# Side-chain replacements in a minibinder against a Vibrio lipoprotein

The target was the ABC-type transport auxiliary lipoprotein component domain-containing protein from Vibrio.

Target sequence: MKRVLLGCVFLLAGCAGQSATSHQSYLLPDVNQTNLVTSSAPLLVVEVELAPYLDVNGIVYRTSSTEVVEAKQNTWAMDAGDMVQRQVIAMLRTMQSQYWPVDPNPSLKLADQPKLLIKLDKFNGSVAGNAEVSGEWLLLSQSGEIIKGEGYNHTVALEQDGYAALVTALSQALSLTISDVSKQI

Starting minibinder: DDDDDADDDAEVEAVVRRVVAYEAEAGSEEEAEEIRAELQRLIRQHSGPRRRRLEEFEGFFNFITQ

Structure prediction before any mutation:
């Protein structure tokens, strides 16, 4: 038994290299603030559009003004577009009281409702040590006319190394975006 | 002197591409230690814009490797 345990220790030392290949999956942090609005408020249909290079499973880093890399071992735990869509709706419910934001739903007569379109052109880390969230939002009337729109560009410094810190910073930059939107709708 | 600058630029960009490839292709712990050692070596050997670029990618490499 004692000599067999020594052999097991030797095998455990050989497994140290496997930890360098472990995969990690992430979600944006929960929105835990109390809602400012209830479902009795007028509906707002919320639609989030990711740029195609962001609509991938790996978390994205910008490595130059024209280059990005998709992380192989650090991924979103669900479809990135769906995750951001859910997060935006949850954030809007805590930041303004004019509208009850909802997903697009074919069972609702949503053509009669105003729409908030949020386009993300950046949702990434950068080699400079920041999270970047940028794009454009549009508020559309129930008839499809543009009521208001604005470009947005938020940069949040990473507080420590690792993808967990990036995910936190991305959520913070997204929250700044939704705070801006909430003030103008 | 132009040849020295081109050689210096080439070796800086080679390690930068190794860092990016490491993240894109799920590199090993051994590859990570090799890249870290090379970044540190080049940082000690360069100054000015080359050193700043190397330090930026060292920072990025620290983010992606924990």
């Amino acid at each position: 038994m004692k000599r067999v345990l020594l052999g097991c220790v030797f095998l455990l030392a050989g497994c140290a290299g496997q930890s360098a290949t472990s995969h990690q999956s992430y979600l944006l942090p929960d929105v835990n603030q109390t809602n400012l609005v209830t479902s009795s408020a007028p509906l707002l249909v919320v639609e989030v559009e990711l740029a195609p290079y962001l609509d991938v499973n790996g978390i994205v880093y910008r490595t130059s003004s024209t280059e990005v890399v998709e992380a192989k071992q650090n991924t979103w735990a669900m479809d990135a577009g769906d995750m951001v869509q859910r997060q935006v709706i949850a954030m809007l419910r805590t930041m303004q009281s004019q509208y009850w934001p909802v997903d697009p739903n074919p069972s609702l007569k949503l053509a009669d409702q105003p729409k908030l379109l949020i386009k993300l052109d950046k949702f990434n880390g950068s080699v400079a040590g920041n999270a970047e969230v940028s794009g454009e939002w549009l508020l559309l009337s129930q008839s499809g006319e543009i009521i208001k729109g604005e470009g947005y560009n938020h940069t949040v410094a990473l507080e420590q190394d690792g993808y967990a810190a990036l995910v936190t910073a991305l959520s913070q930059a997204l929250s700044l975006t939704i705070s801006d939107v909430s003030k103008q709708i | 002197d132009d040849d020295d600058d081109a050689d210096d630029d080439a070796e800086v960009e080679a390690v930068v591409r190794r860092v990016v490839a490491y993240e894109a292709e799920a590199g090993s712990e051994e590859e990570a230690e090799e890249i870290r050692a090379e970044l540190q070596r080049l940082i000690r050997q360069h100054s000015g814009p080359r050193r700043r670029r190397l330090e930026e990618f060292e920072g990025f490499f620290n983010f992606i490797t924990q």

All structures were computed rather than measured, so every effect on binding drawn from them is a prediction.

## Helices 1 and 3

Round 1 applied E23R+F57W+F63A to the starting design, the first parent, and the predicted effect was strongly negative. In the parent, Glu23 had hydrogen-bonded to target Tyr163, Phe57 had rested on target Thr63 and Val127, and Phe63 had covered target Leu158 and Asp161. The variant could not be placed reliably on the target, and the effects of the reversed charge, the larger ring and the deleted ring could not be separated.

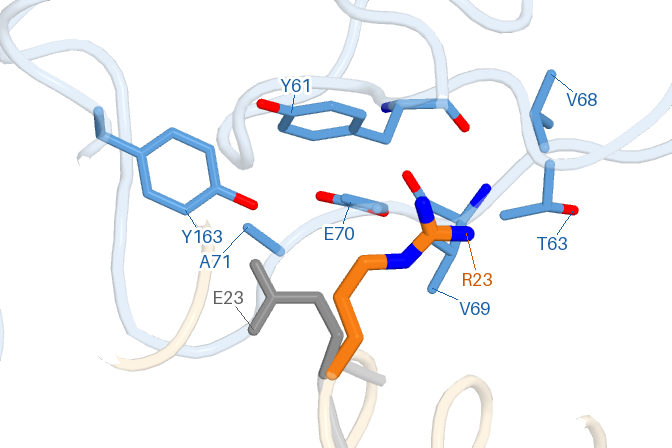
E23R laid onto the parent's pose near target Val69, Ala71 and Tyr163, with the old side chain gray, the new one orange and target residues blue. Only one of the repeated predictions is pictured each time, with dashes for its possible hydrogen bonds; the text counts only contacts that most of the models share.

In round 2, A24Y+E56F+F63N was computed to be highly unfavorable. Binder Ala24 had grazed target Val69, Glu70 and Lys72, while binder Glu56 had lain against target Val127. Crowding by the new rings or loss of the binder's Phe63 packing may have been responsible, but no dependable pose emerged to test either idea.

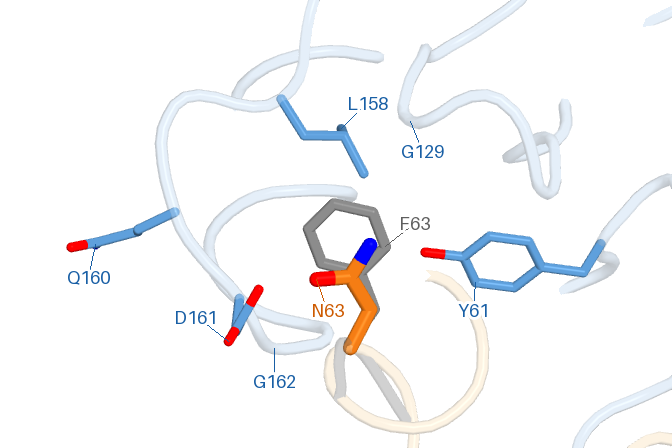
F63N laid onto the parent's pose, with target Leu158, Asp161 and Gly162.

Round 3 tested E25V alone, with a negative predicted effect. Binder Glu25 had made only marginal contact with target Lys72, and the variant's placement was uncertain. The contacts explained little, although valine may have removed a loose attraction between opposite charges.

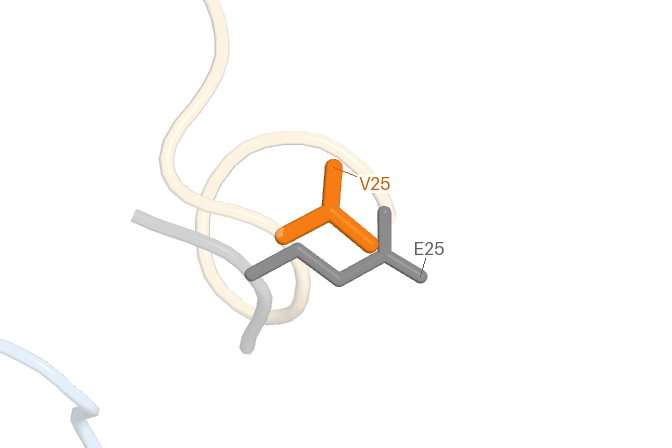
E25V, with no target residue near enough to be drawn.

F60I+I64V, in round 4, was computed to be favorable and became the parent. On helix 3, Ile60 kept the former ring's contacts with target Tyr61 and Val127 and also reached target Thr63, whereas the shorter Val64 only brushed target Tyr163. On helix 1, Glu23 traded its packing against target Val69 and its main-chain bond with target Lys72 for new hydrogen bonds to the target backbone at Lys72 and Gln73. Binder Val20 lost contact with target Thr63. The benefit may therefore have come from how both helices settled.

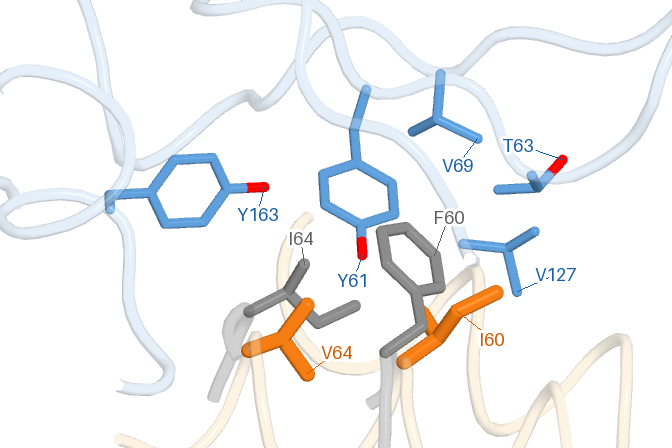
F60I+I64V among target Tyr61, Thr63, Val127 and Tyr163.

Round 5 introduced E23A+E29A+I60F; the predicted effect was positive, and all three replacements were carried forward. Binder Ala23 gave up the glutamate's hydrogen bonds to the target segment from Lys72 to Asn74 and sat lightly by target Val69, Ala71 and Tyr163. Ala29, in helix 2, skimmed target Ser19 and Ala20, and the restored binder Phe60 had the same partners as isoleucine. The pose shifted: target Lys72 now formed a main-chain hydrogen bond with binder Ala24 and a salt bridge with binder Glu25. A small residue at position 23 plausibly allowed this seating, although it was not tested alone.

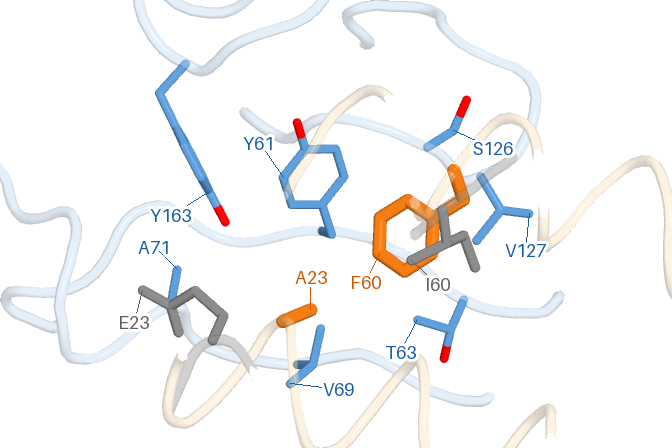
E23A+I60F with target Tyr61, Thr63, Val69, Val127 and Tyr163.

## The Glu67 strand and the Asp161 loop of the target

Round 6 combined D1S+V20R+F63R, which was computed to be favorable and supplied the next parent. Binder position 1 made no lasting target contact in either form. Binder Arg20 retained the valine's packing against target Thr63 and Val69, adding a salt bridge to target Glu67 and hydrogen bonds to target Thr63 and the Val68 backbone. Binder Arg63 left target Leu158 but stayed against target Gly129 and Asp161 and bonded to the target's Val127 backbone. Arginine probably suited both sites because its long stem can pack while its charged tip reaches oxygen atoms.

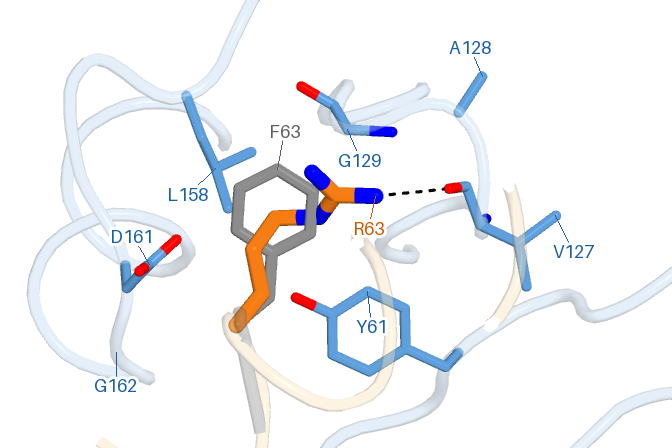
F63R beside target Val127, Gly129, Leu158 and Asp161.

The predicted effect of R20F, in round 7, was strongly negative. Binder Phe20 touched only target Thr63, without the arginine's salt bridge or hydrogen bonds, and binder Phe57 and Phe60 both lost contact with that threonine. This single replacement suggested that hydrophobic bulk could not substitute for polar bonds along the strand.

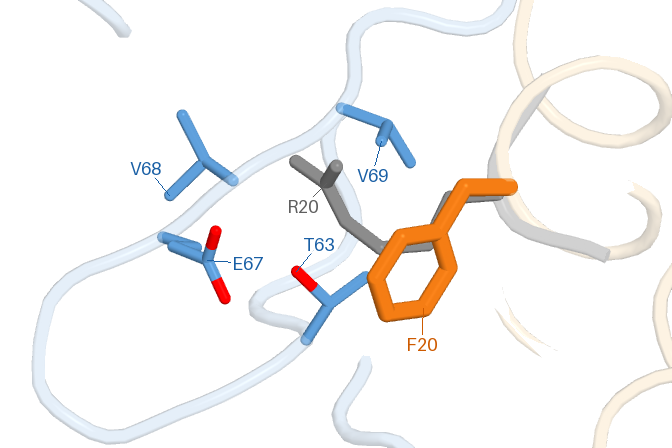
R20F with target Thr63, Glu67, Val68 and Val69.

## The end of helix 1 and its surroundings

In round 8, A23G+G27S was computed to be markedly unfavorable. Binder Gly23 no longer reached target Tyr163, and Ser27, in the following loop, lost the glycine's faint contact with target Thr21. The main-chain bond from binder Ala24 to target Lys72 also disappeared. Glycine may have loosened the helix, or serine may have restricted the turn after it.

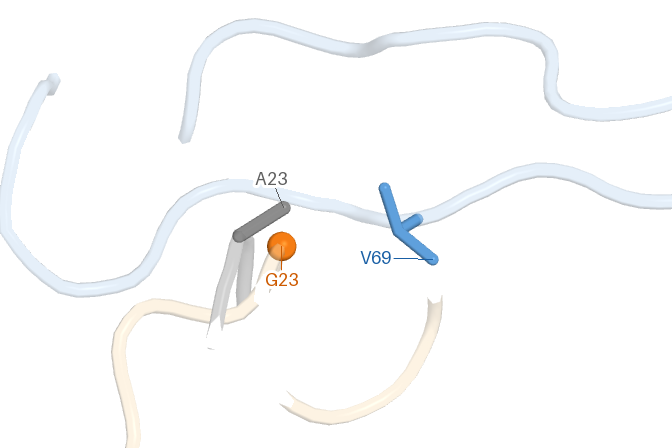
A23G next to target Val69.

A23F+A24I+R63Y followed in round 9, with a large negative predicted effect. It enlarged two binder alanines that had lain near target Val69, Ala71 and Lys72, and removed the arginine that had bonded to the target's Val127 backbone. Crowding was a reasonable explanation, but the variant had no trustworthy pose to confirm it.

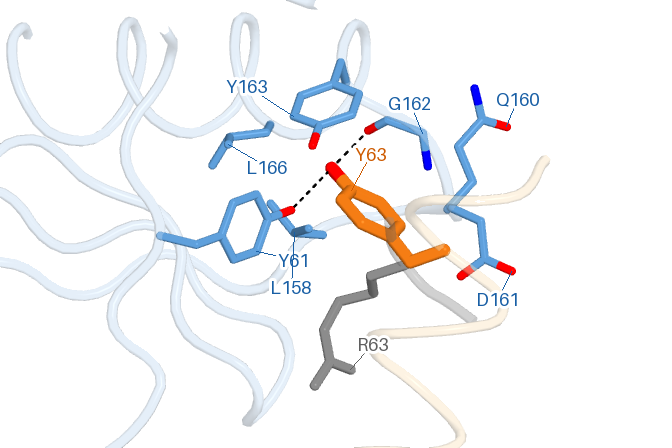
R63Y with target Tyr61, Leu158, Asp161 and Tyr163.

## Helix 3 and the surface around target Val127

Round 10 brought A29G+F57E+F60W, computed to be strongly unfavorable. Binder Glu57 lost the phenylalanine's contacts with target Thr63 and Val127, whereas binder Trp60 kept its predecessor's partners and binder Gly29 remained peripheral. The likeliest cost was replacing a ring with a carboxylate beside a largely nonpolar surface, though the combination left this unproven.

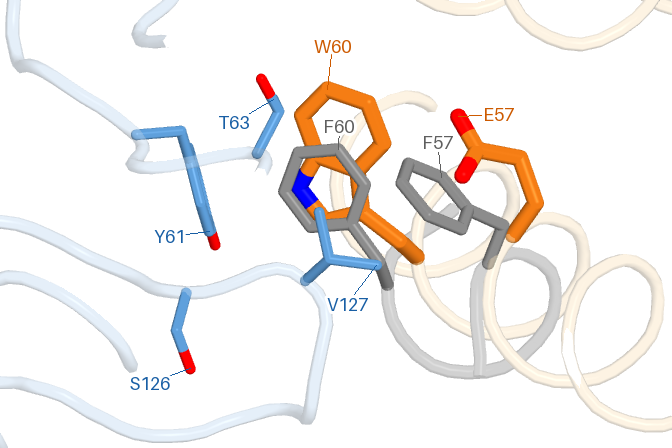
F57E+F60W with target Tyr61, Thr63, Ser126 and Val127.

For F57L+N62V+Q66L, in round 11, the predicted effect was sharply negative. Although hydrophobic, binder Leu57 did not hold a contact with the target. Binder Val62 grazed target Asp161 as asparagine had, and binder Leu66 kept that aspartate as a partner but lost target Gly162. Leucine may have lacked the reach of a ring at position 57, and the two other nonpolar side chains may have suited the acidic loop poorly.

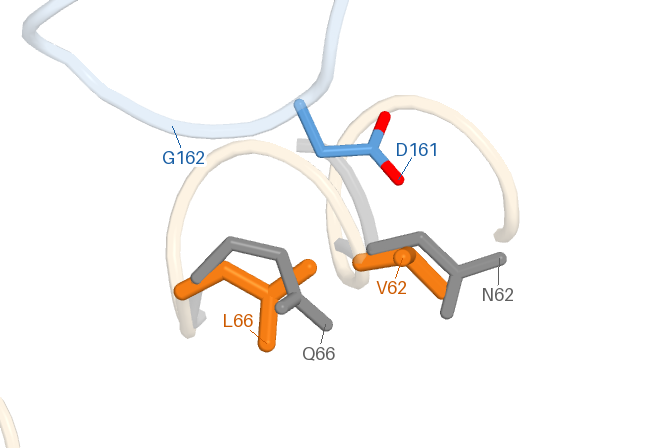
N62V+Q66L beside target Asp161 and Gly162.

Round 12, A29L+F57Y, was computed to be about neutral, and the parent was retained. Binder Tyr57 stayed on target Val127 and hydrogen-bonded to the target's Thr63 backbone, while binder Leu29 settled against target Ala20. Binder Arg20, however, lost its hydrogen bond to target Thr63 and its packing against target Glu67, so gains and losses may have cancelled.

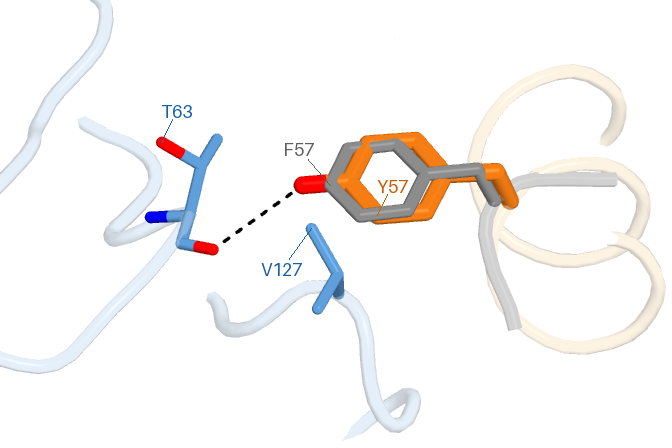
F57Y with target Thr63 and Val127.

Round 13 made the single replacement F60K, and its predicted effect was strongly negative. Binder Phe60 had spanned target Tyr61, Thr63 and Val127; with lysine, no reliable complex was obtained. Removing the ring and bringing a charge onto this uncharged patch probably accounted for the result.

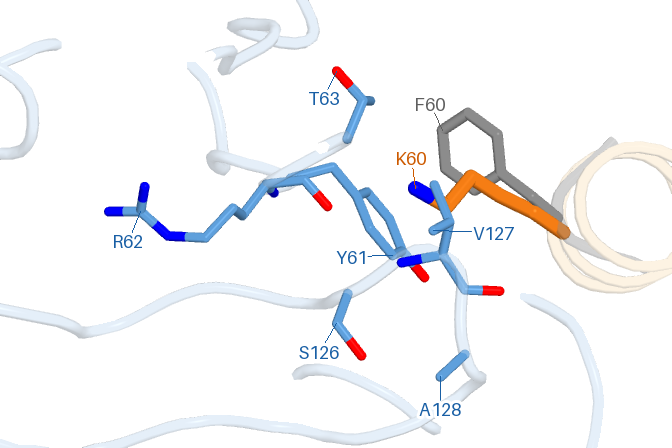
F60K laid onto the parent's pose near target Tyr61, Thr63 and Val127.

In round 14, A24V+A29G+F57L was computed to be unfavorable. Binder Val24 preserved the main-chain bond to target Lys72 and added packing against that residue and target Val69, but binder Gly29 and Leu57 made no persistent contact. The added packing apparently did not make up for these losses.

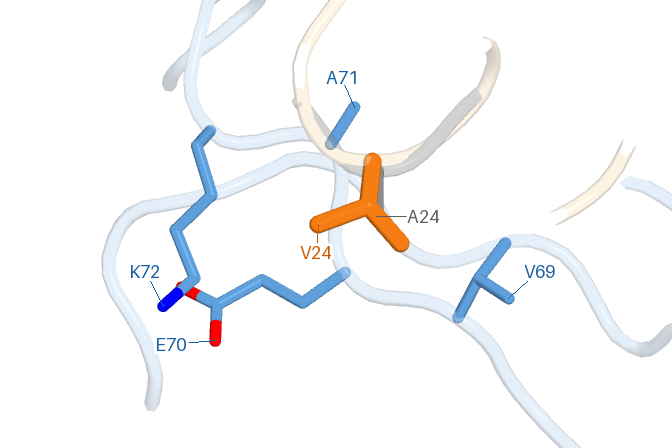
A24V beside target Val69, Glu70, Ala71 and Lys72.

## The binder loop and neighboring sites

A26N+F57L+R63E, in round 15, had a large negative predicted effect. Binder Ala26 had lain against target Thr21 and Gln73, binder Phe57 against target Thr63 and Val127, and binder Arg63 against target Asp161. Glutamate could have been repelled by that aspartate, but with all three sites altered and the pose unresolved, no single cause could be assigned.

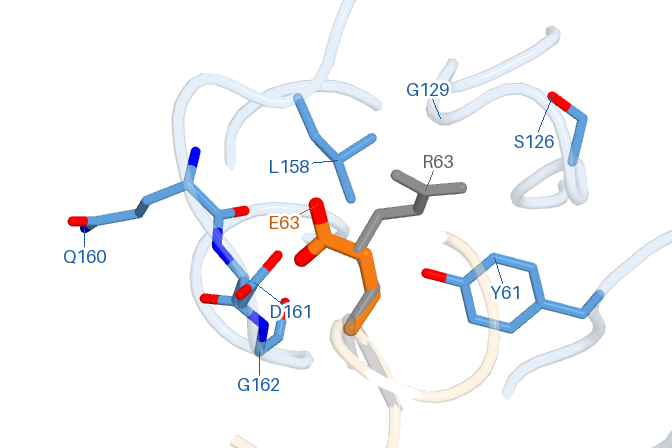
R63E laid onto the parent's pose, with target Gly129, Leu158 and Asp161.

Round 16 tested A26G, which was computed to be favorable and was kept. Without the methyl group, binder residue 26 only brushed target Thr21 and Gln73, yet its neighbor Gly27 gained a main-chain hydrogen bond with target Thr21. The smaller, more flexible glycine probably let the two backbones approach each other.

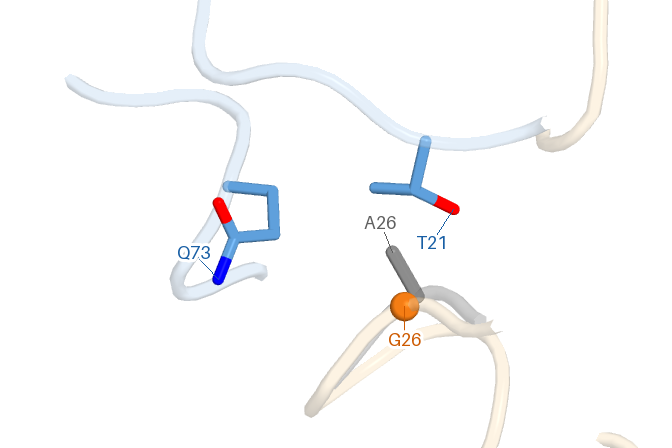
A26G with target Thr21 and Gln73.

## The interface as a whole

The best design was that of round 16, which carried D1S+V20R+E23A+A26G+E29A+F63R+I64V and was computed to be far more favorable than the start, with a confidently modeled interface.

Final minibinder: SDDDDADDDAEVEAVVRRVRAYAAEGGSAEEAEEIRAELQRLIRQHSGPRRRRLEEFEGFFNRVTQ

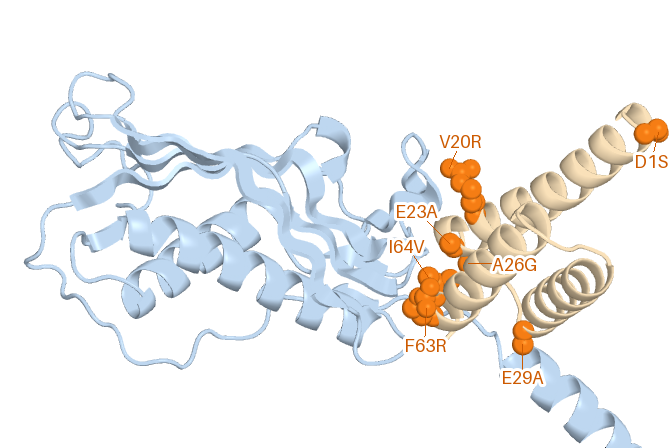
The whole final complex, with the target pale blue, the binder pale orange and side chains that differ from the start as orange spheres.

The predictions favored a hydrophobic center on helix 3, with Phe57 and Phe60 covering the target patch of Tyr61, Thr63 and Val127, flanked by binder Glu56 and Val64. Tyrosine at binder position 57 and isoleucine at 60 were tolerated in combinations. Around this center, the models favored arginine at binder position 20, facing the target's Glu67 strand, and at 63, beside target Asp161. At the end of helix 1 and in the loop, they favored small residues (Ala23, Ala24, Gly26 and Gly27), compatible with main-chain bonds to target Lys72 and Thr21, together with binder Glu25 to pair with the lysine.

The clearest binder replacements to avoid, each predicted to be unfavorable alone, were lysine at 60, phenylalanine at 20 and valine at 25. Combined replacements argued less directly against leucine or glutamate at 57, glutamate at 63, and glycine, arginine or phenylalanine at 23.